# Designing a minibinder against a Vibrio EVE domain

How can a small helical protein settle on a surface where charged lysines, exposed backbone and greasy side chains lie close together? Covering the nonpolar parts favors binding, but every polar group taken out of water needs a new partner. That is the problem posed by this site on an EVE domain-containing protein from Vibrio breoganii.

Target sequence: MPQFIDYVVNTNNFHRPQDEIDMVENKMFGAFCENSRKIDRINGGDTVFLYKKGKGIIAYGQATGIVEVKDRIRPENEELVVNGSHYQKFSKFTQLSNPLTPSQIKQVLGRYVAFNQTIFRLRSNEGEKIISFLEQGN

Starting binder, 94 residues: QSPLEKFVDEIIEKSDITDFSLVEDMLDIIQIMKKAKKGDKKKLKKLKKLSDKFMKKYNLSEKQMKSFLDNIPEDEESLGEFMDYSLEKVEKNQ

Co-folded model of the target and the binder:
């Protein structure tokens, strides 16, 4: 049976704040330039948590698995990167009223998660634990 | 007060840090350093790059950076205590 994977995707907020705004407003997640193709590995039905550097998880949902590709202008030097933006829409999307902080994530998962990567996989059942915690009104 | 706890306190006071970026950046360095110590040449290069960026971001001297790296605990219990302290300190400073 197919096994769904839980991912964390950085909103790119420190590099380009508009990227995070776009992701939340359009209910999508993405990656850019050298990291753009990492979006392509996320399958329909996988869980994706949007992580805002410095704050925590701000939204989550289910991936469509459908990749949209667009050109990217690098924010730092205005260089055109052909096909440098890869996105997917969420099929289900939940925005949090307050970020789930790194401290709360550690409490829920029982370990320190490194949020230094643009995209990474959580361990088995960790996404379920986070969602269960959030659904309890925490 | 341990040297690492003093290090965190001083950065927070000096840098006006109000979010979890410091903890995120420190954990990144700690994890890369552990891999670099295993002889991974690519991770050693990355550690140097991250260290330079970290020093610039938090206005640290080479001496301060070396002290941080030298004092990172090898045992999980001590590392966990440091990470708990750091998370709590940032949380209180928000």
């Amino acid at each position: 049976m197919p096994q769904f994977i839980d991912y964390v995707v950085n909103t790119n907020n420190f590099h380009r704040p508009q990227d995070e705004i776009d992701m939340v407003e359009n209910k999508m997640f993405g990656a850019f330039c050298e990291n753009s193709r990492k979006i392509d590995r996320i399958n329909g039905g996988d869980t994706v948590f949007l992580y805002k550097k410095g704050k925590g998880i701000i939204a989550y949902g289910q991936a469509t698995g459908i990749v949209e590709v667009k050109d990217r202008i690098r924010p730092e030097n205005e260089e055109l990167v052909v096909n440098g933006s890869h996105y997917q829409k969420f099929s289900k999307f939940t925005q949090l009223s307050n970020p789930l902080t790194p401290s709360q994530i550690k409490q829920v998962l029982g370990r320190y998660v490194a949020f230094n990567q643009t995209i990474f996989r959580l361990r088995s059942n960790e996404g379920e634990k986070i969602i269960s915690f959030l659904e309890q009104g925490n | 007060q341990s040297p690492l706890e003093k290090f965190v306190d001083e950065i927070i006071e000096k840098s006006d840090i109000t979010d979890f970026s410091l903890v995120e950046d420190m954990l990144d360095i700690i994890q890369i350093m552990k891999k670099a110590k295993k002889g991974d040449k690519k991770k050693l290069k990355k550690l140097k790059k991250l260290s330079d960026k970290f020093m610039k971001k938090y206005n640290l001297s080479e001496k301060q950076m070396k002290s941080f790296l030298d004092n990172i605990p090898e045992d999980e219990e001590s590392l966990g205590e440091f990470m708990d302290y750091s998370l709590e300190k940032v949380e209180k400073n928000q």

The binder meets the target mainly through a loop and its second and fifth helices. Every substitution is in the binder, and each mutant is compared with the baseline, the best design so far. All structures and binding outcomes here are computed estimates, with none measured.

## 1. Position 20

Q: What would you expect tyrosine in place of Phe20, in the binder's loop, to do to binding?

A: Strengthen it, by prediction. Tyr20 keeps the backbone hydrogen bond to target Gly54 and the packing against Gly54, Thr101 and Pro102, and also reaches Lys55. The added hydroxyl plausibly extends a ring that already fits. Elsewhere, binder Leu87 loses touch with target Pro102. This mutant becomes the baseline.

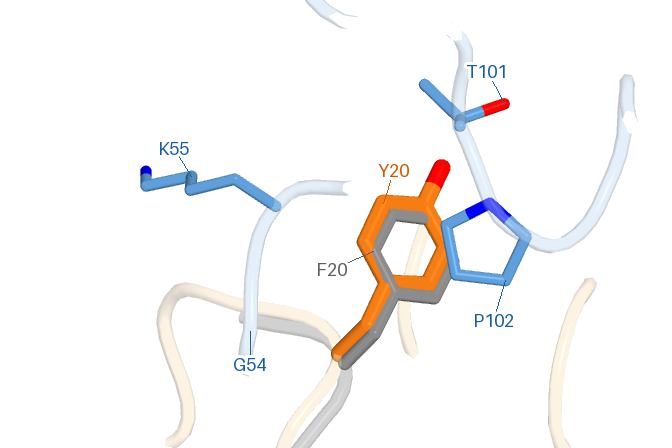
Tyrosine (orange) in place of Phe20 (gray), with target Gly54, Lys55, Thr101 and Pro102 in blue. Each close-up shows one of several predicted models, with close polar atoms joined by dashes; a bond that most other predictions lack is treated as absent in the text.

## 2. Position 27

Q: Is predicted binding better with isoleucine in place of Leu27, in helix 2?

A: Not better; about the same. Both isomers pack against target Tyr112 and Ala114. Binder Glu24 and Asp25 gain hydrogen bonds to target Asn116 while Asp84 and Leu87 lose hold of target Tyr112, perhaps an even trade. Leucine stays.

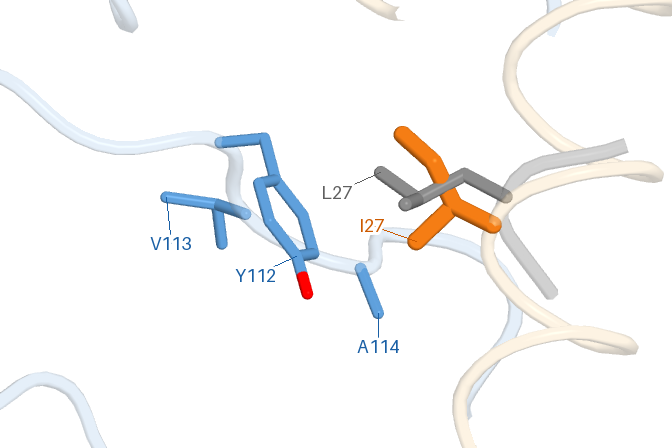
Isoleucine in place of Leu27, with target Tyr112, Val113 and Ala114.

## 3. Position 46

Q: Does the mutant with leucine in place of Lys46, in helix 3, hold the target more tightly?

A: Seemingly not; its predicted grip stays similar. Neither side chain makes lasting contact with the target, which likely explains the indifference. Lysine stays.

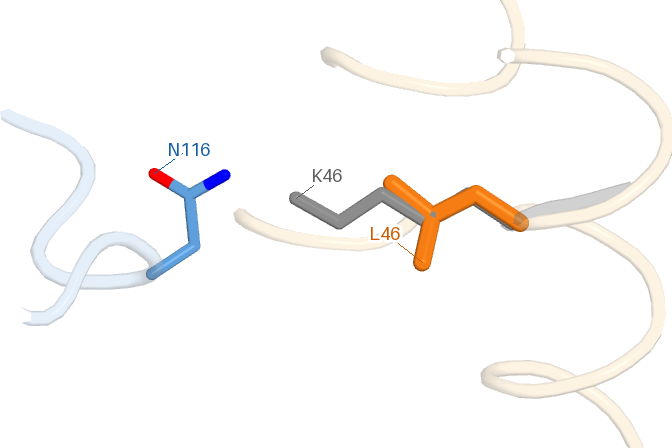
Leucine in place of Lys46, with target Asn116.

## 4. Position 87

Q: Which direction does binding move with asparagine in place of Leu87, in helix 5?

A: Nowhere; the prediction stays about flat. Leucine packs against target Ser103 and Tyr112, whereas asparagine hydrogen-bonds to Tyr112. The polar bond may offset the lost packing. The baseline is unchanged.

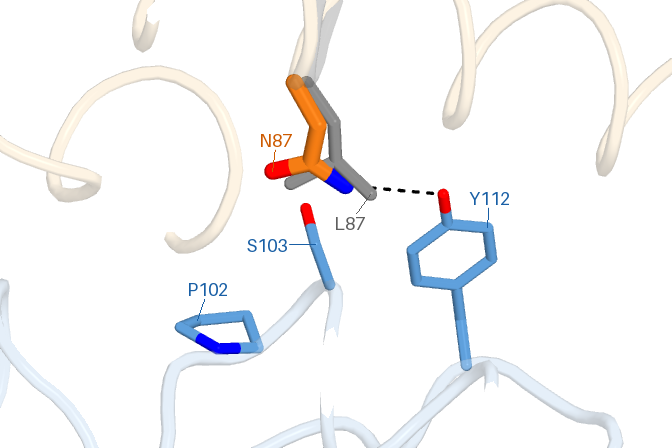
Asparagine in place of Leu87, with target Pro102, Ser103 and Tyr112.

## 5. Position 24

Q: Does aspartate in place of Glu24, in helix 2, damage binding?

A: It does; predicted binding suffers greatly. Aspartate still hydrogen-bonds to target Tyr51 and the Gly54 backbone and packs on Lys53, but no longer packs on Tyr51. Binder Leu27 and Leu87 also lose packing. One inference is that keeping these bonds with a shorter side chain pulls the interface out of alignment. Glutamate stays.

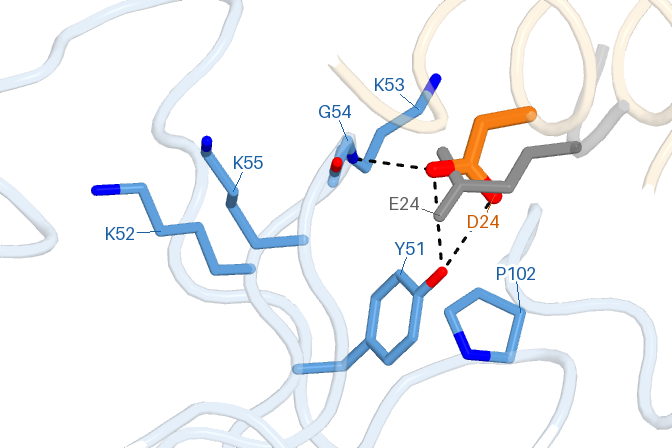
Aspartate in place of Glu24, with target Tyr51, Lys53 and Gly54.

## 6. Position 19

Q: What would you expect asparagine in place of Asp19, in the loop, to do to binding?

A: Weaken it, by prediction. Both residues rest against target Gly54, so the contacts offer no explanation. The negative charge may matter near the target's lysines. Aspartate stays.

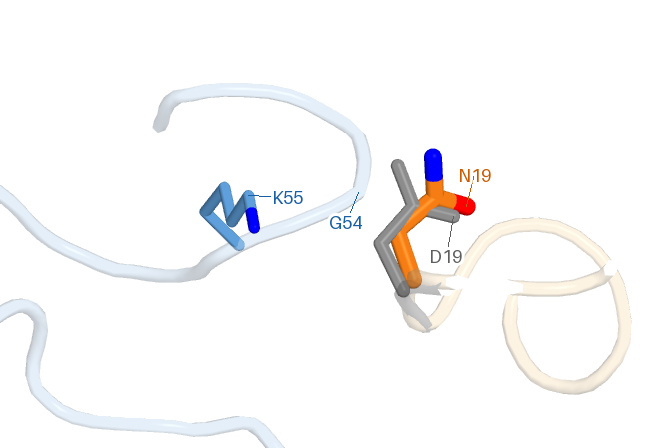
Asparagine in place of Asp19, with target Gly54 and Lys55.

## 7. Positions 24 and 31

Q: Is binding better with proline in place of Glu24 and arginine in place of Gln31, both in helix 2?

A: No, it is predicted to be far worse, and the complex cannot be modelled reliably. Proline cannot supply glutamate's hydrogen bonds and tends to disturb helices. Gln31 packs on target Ala114 in the baseline, however, so either substitution could contribute. Neither is kept.

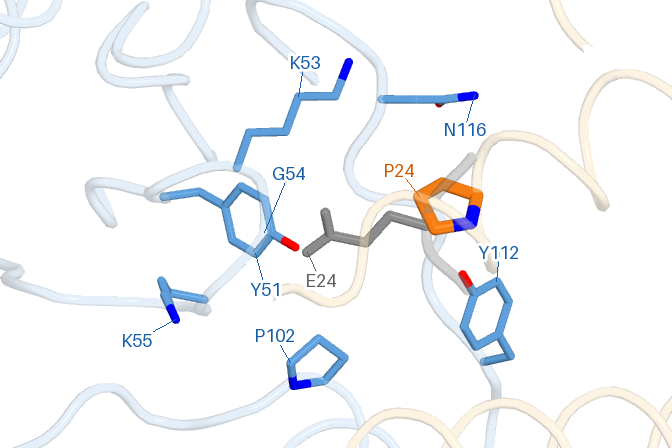
Proline in place of Glu24, with target Tyr51, Lys53 and Gly54.

## 8. Positions 24 and 84

Q: Does the mutant with aspartate in place of Glu24 and glutamate in place of Asp84, in helix 5, hold on more tightly?

A: Seemingly not; its predicted grip stays similar. Asp24 now lies against target Phe115 and Asn116, away from Tyr51. Glu84 packs on target Lys106 but loses aspartate's salt bridge to it and hydrogen bonds to Tyr112. Since Asp24 alone fares much worse, Glu84 appears to compensate, perhaps by allowing a shifted fit. The baseline stands.

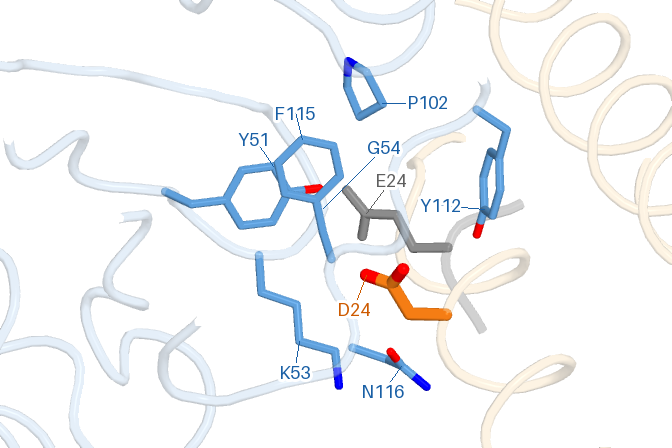
Aspartate in place of Glu24, with target Tyr51, Phe115 and Asn116.

## 9. Position 20

Q: Which direction does binding move with glutamate in place of Tyr20?

A: Sharply downward in the prediction, with no dependable binding arrangement. A flexible acid is probably a poor replacement for a broad ring lying over target Gly54, Thr101 and Pro102, even with Lys55 nearby. Tyrosine stays.

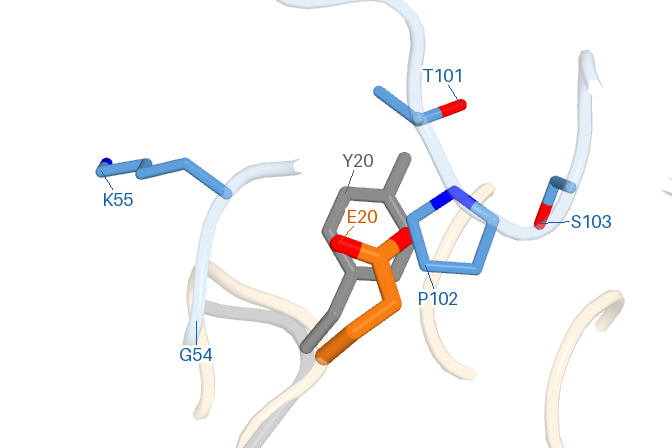
Glutamate in place of Tyr20, with target Gly54, Lys55, Thr101 and Pro102.

## 10. Positions 24 and 84

Q: Do tyrosine in place of Glu24 and glutamate in place of Asp84 damage binding?

A: They do; predicted binding suffers badly, and the binder's placement becomes uncertain. Glu84 is tolerated alongside Asp24, which casts suspicion on Tyr24: a bulky, neutral ring may not suit the acid's spot by target Tyr51 and Lys53. Both are discarded.

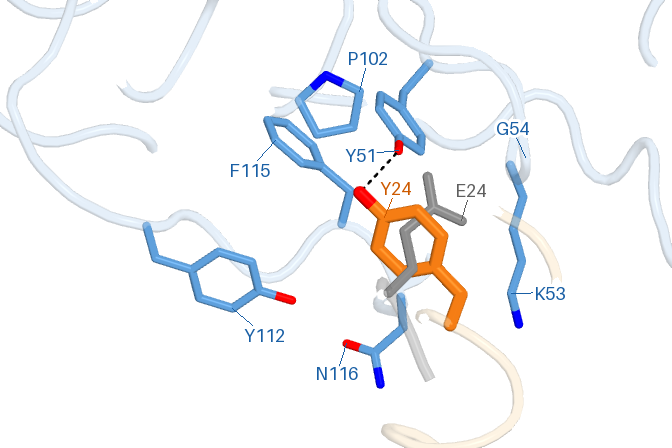
Tyrosine in place of Glu24, with target Tyr51, Lys53 and Gly54.

## 11. Positions 19 and 27

Q: What would you expect from isoleucine in place of Asp19 together with tyrosine in place of Leu27?

A: Much weaker predicted binding, with no trustworthy model of the complex. Isoleucine removes the charge beside target Gly54, while tyrosine may crowd target Tyr112 and Ala114. Their effects cannot be separated, and neither is kept.

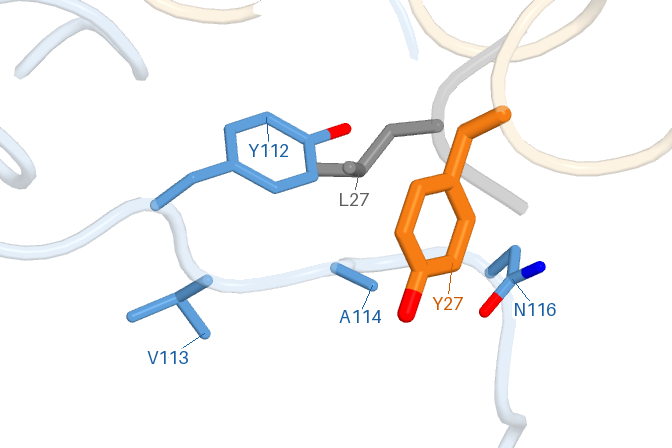
Tyrosine in place of Leu27, with target Tyr112, Val113, Ala114 and Asn116.

## 12. Position 19

Q: Is binding better with tryptophan in place of Asp19?

A: No, the prediction is far worse, and the binder finds no convincing position. Tryptophan, like asparagine, removes the charge, and its bulk beside target Gly54 may explain the greater loss. Aspartate stays.

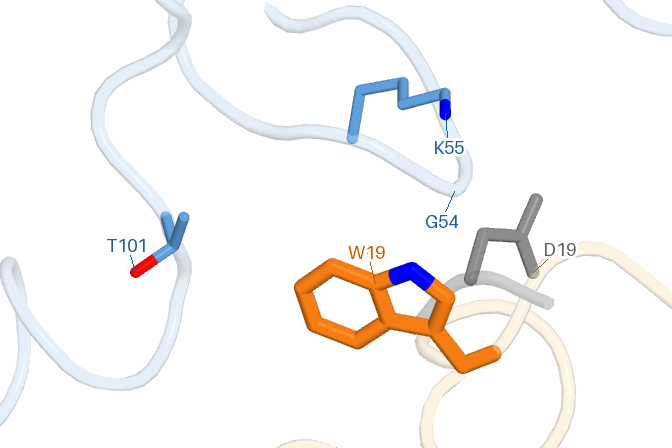
Tryptophan in place of Asp19, with target Gly54, Lys55 and Thr101.

## 13. Positions 19 and 28

Q: Does the mutant with asparagine in place of both Asp19 and Asp28, the latter in helix 2, hold on more tightly?

A: Seemingly not; its predicted grip loosens. Asn19 still touches target Gly54, and Asn28 adds a hydrogen bond to its packing on target Asn116. Asn19 alone is also worse, so the new bond apparently fails to make up the loss. Both aspartates stay.

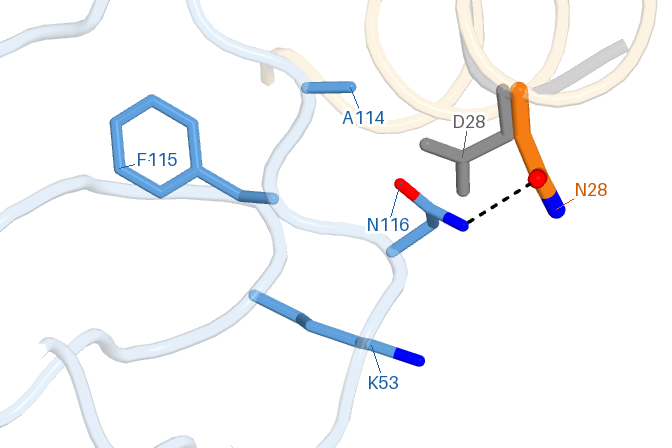
Asparagine in place of Asp28, with target Lys53, Ala114, Phe115 and Asn116.

## 14. Position 87

Q: Which direction does binding move with methionine in place of Leu87?

A: Upward, by prediction. Methionine keeps the packing on target Ser103 and Tyr112 and recovers the contact with Pro102. Its longer, flexible chain probably spans this patch better than leucine or asparagine. This mutant becomes the baseline.

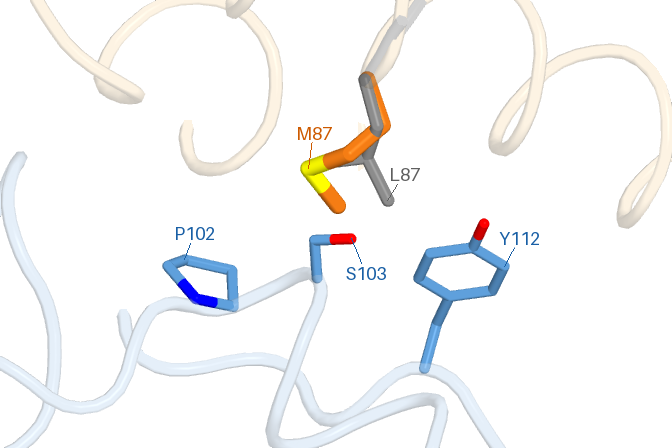
Methionine in place of Leu87, with target Pro102, Ser103 and Tyr112.

## 15. Positions 24 and 57

Q: Do histidine in place of Glu24 and arginine in place of Lys57, in helix 3, damage binding?

A: They do; predicted binding drops steeply, leaving no reliable complex. Binder Lys57 only grazes target Phe14, so losing glutamate's bonds to target Tyr51 and Gly54 is the likelier cause, though it is not tested separately. Neither is kept.

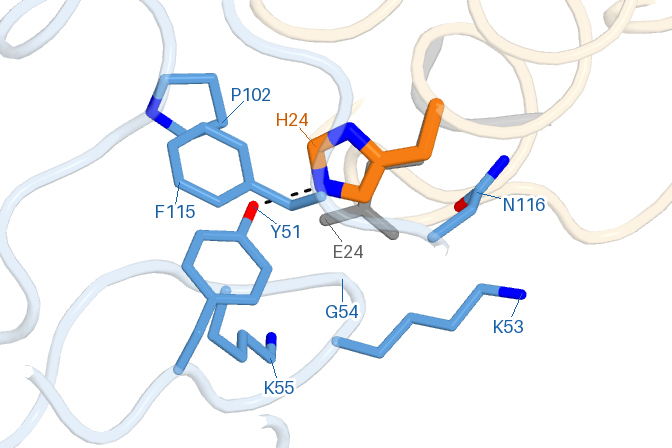
Histidine in place of Glu24, with target Tyr51, Lys53 and Gly54.

## 16. Positions 32 and 80

Q: What would you expect from valine in place of Ile32, in helix 2, and glutamate in place of Gly80, in helix 5?

A: Stronger predicted binding. Glycine merely brushes target Tyr112, whereas Glu80 packs against target Lys106 and forms a salt bridge with it. Position 32 has no lasting target contact either way. The salt bridge is a plausible cause, but neither substitution is tried alone. Both enter the baseline.

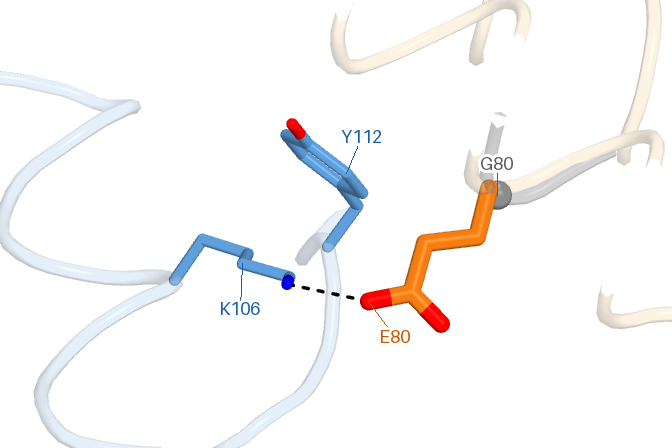
Glutamate in place of Gly80, with target Lys106 and Tyr112.

## 17. Position 7

Q: Is predicted binding better with methionine in place of Phe7, in helix 1?

A: Not better; essentially unchanged. Neither residue engages the target, and the fold presumably tolerates either nonpolar side chain. Phenylalanine stays.

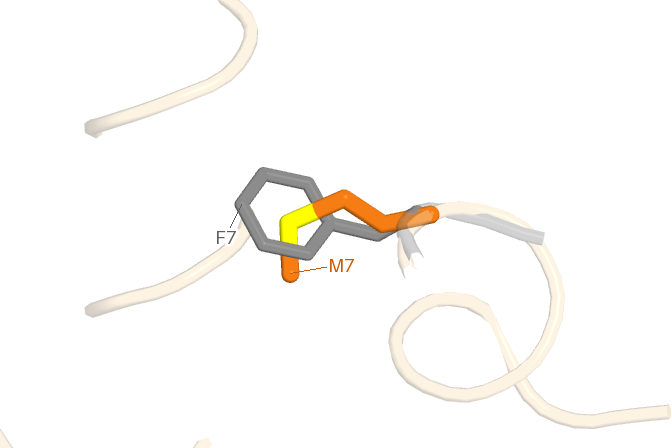
Methionine in place of Phe7, with no target residue near enough to draw.

## 18. Position 20

Q: Does the mutant with methionine in place of Tyr20 hold on more tightly?

A: Seemingly not; its predicted grip loosens greatly. Methionine keeps the backbone hydrogen bond to target Gly54 and packs on Gly54 and Pro102, but loses Lys55 and Thr101. Being nonpolar appears insufficient without a ring's breadth. Tyrosine stays.

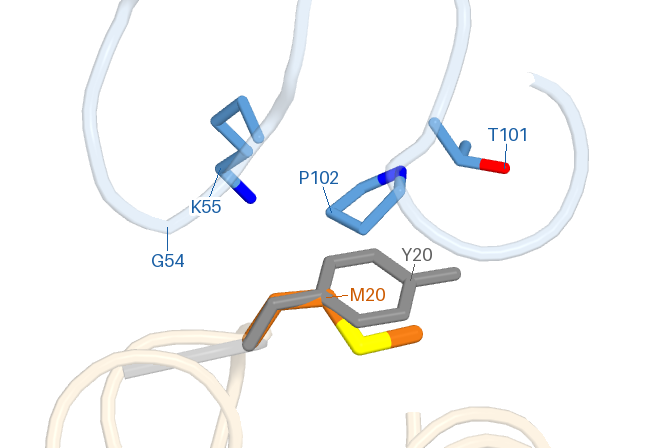
Methionine in place of Tyr20, with target Gly54, Lys55, Thr101 and Pro102.

## 19. Position 88

Q: Which direction does binding move with lysine in place of Glu88, in helix 5?

A: Nowhere much; the prediction stays flat. Neither residue makes sustained target contact. Binder Glu91 loses its hydrogen bond to target Ser103, apparently at little cost. Glutamate stays.

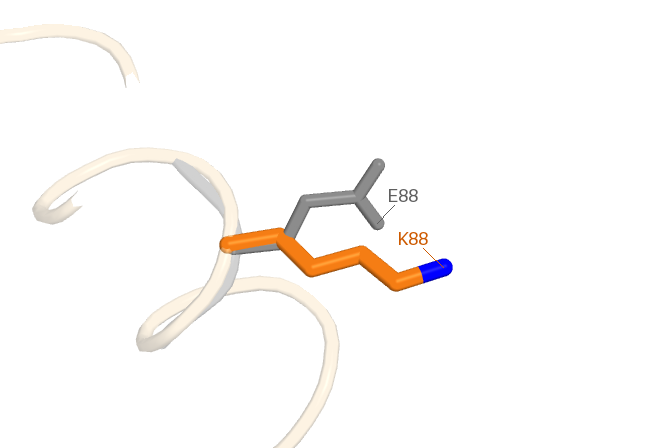
Lysine in place of Glu88, with no target residue near enough to draw.

## What this target wants

The best design comes from mutant 16 and carries Tyr20, Val32, Glu80 and Met87. It is predicted to bind far better than the starting binder, with a confidently modelled interface.

Final sequence: QSPLEKFVDEIIEKSDITDYSLVEDMLDIIQVMKKAKKGDKKKLKKLKKLSDKFMKKYNLSEKQMKSFLDNIPEDEESLEEFMDYSMEKVEKNQ

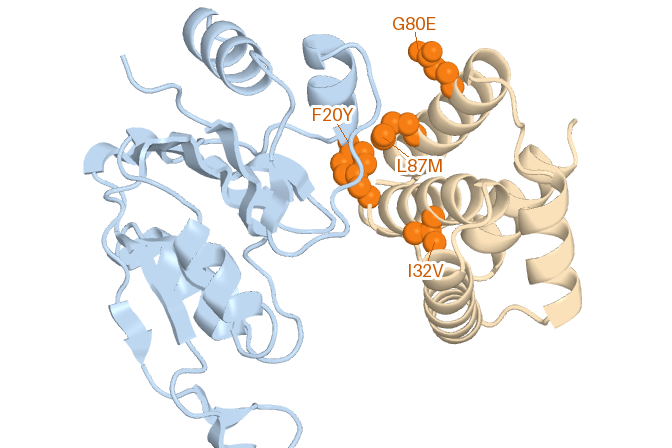
The whole final complex, with the target pale blue, the binder pale orange and side chains that differ from the start as orange spheres.

In the binder's loop, the predictions favor a small acid at 19 and an aromatic ring at 20, preferably tyrosine, covering target Gly54, Lys55, Thr101 and Pro102. In helix 2, they favor glutamate at 24 to bond with target Tyr51 and the Gly54 backbone, and accept leucine or isoleucine at 27 against Tyr112 and Ala114. In helix 5, they favor methionine at 87 across target Pro102, Ser103 and Tyr112, and probably glutamate at 80 opposite Lys106. Binder Asp28, Met83 and Asp84 add contacts with target Asn116 or Tyr112.

The predictions argue against removing the charge or adding bulk at 19, giving up the ring at 20, or shortening Glu24 on its own. Every mutant with proline or an aromatic residue at 24 also fares badly, though each carries another substitution. The changes tried at 7, 46 and 88, which lack lasting target contact, make little predicted difference.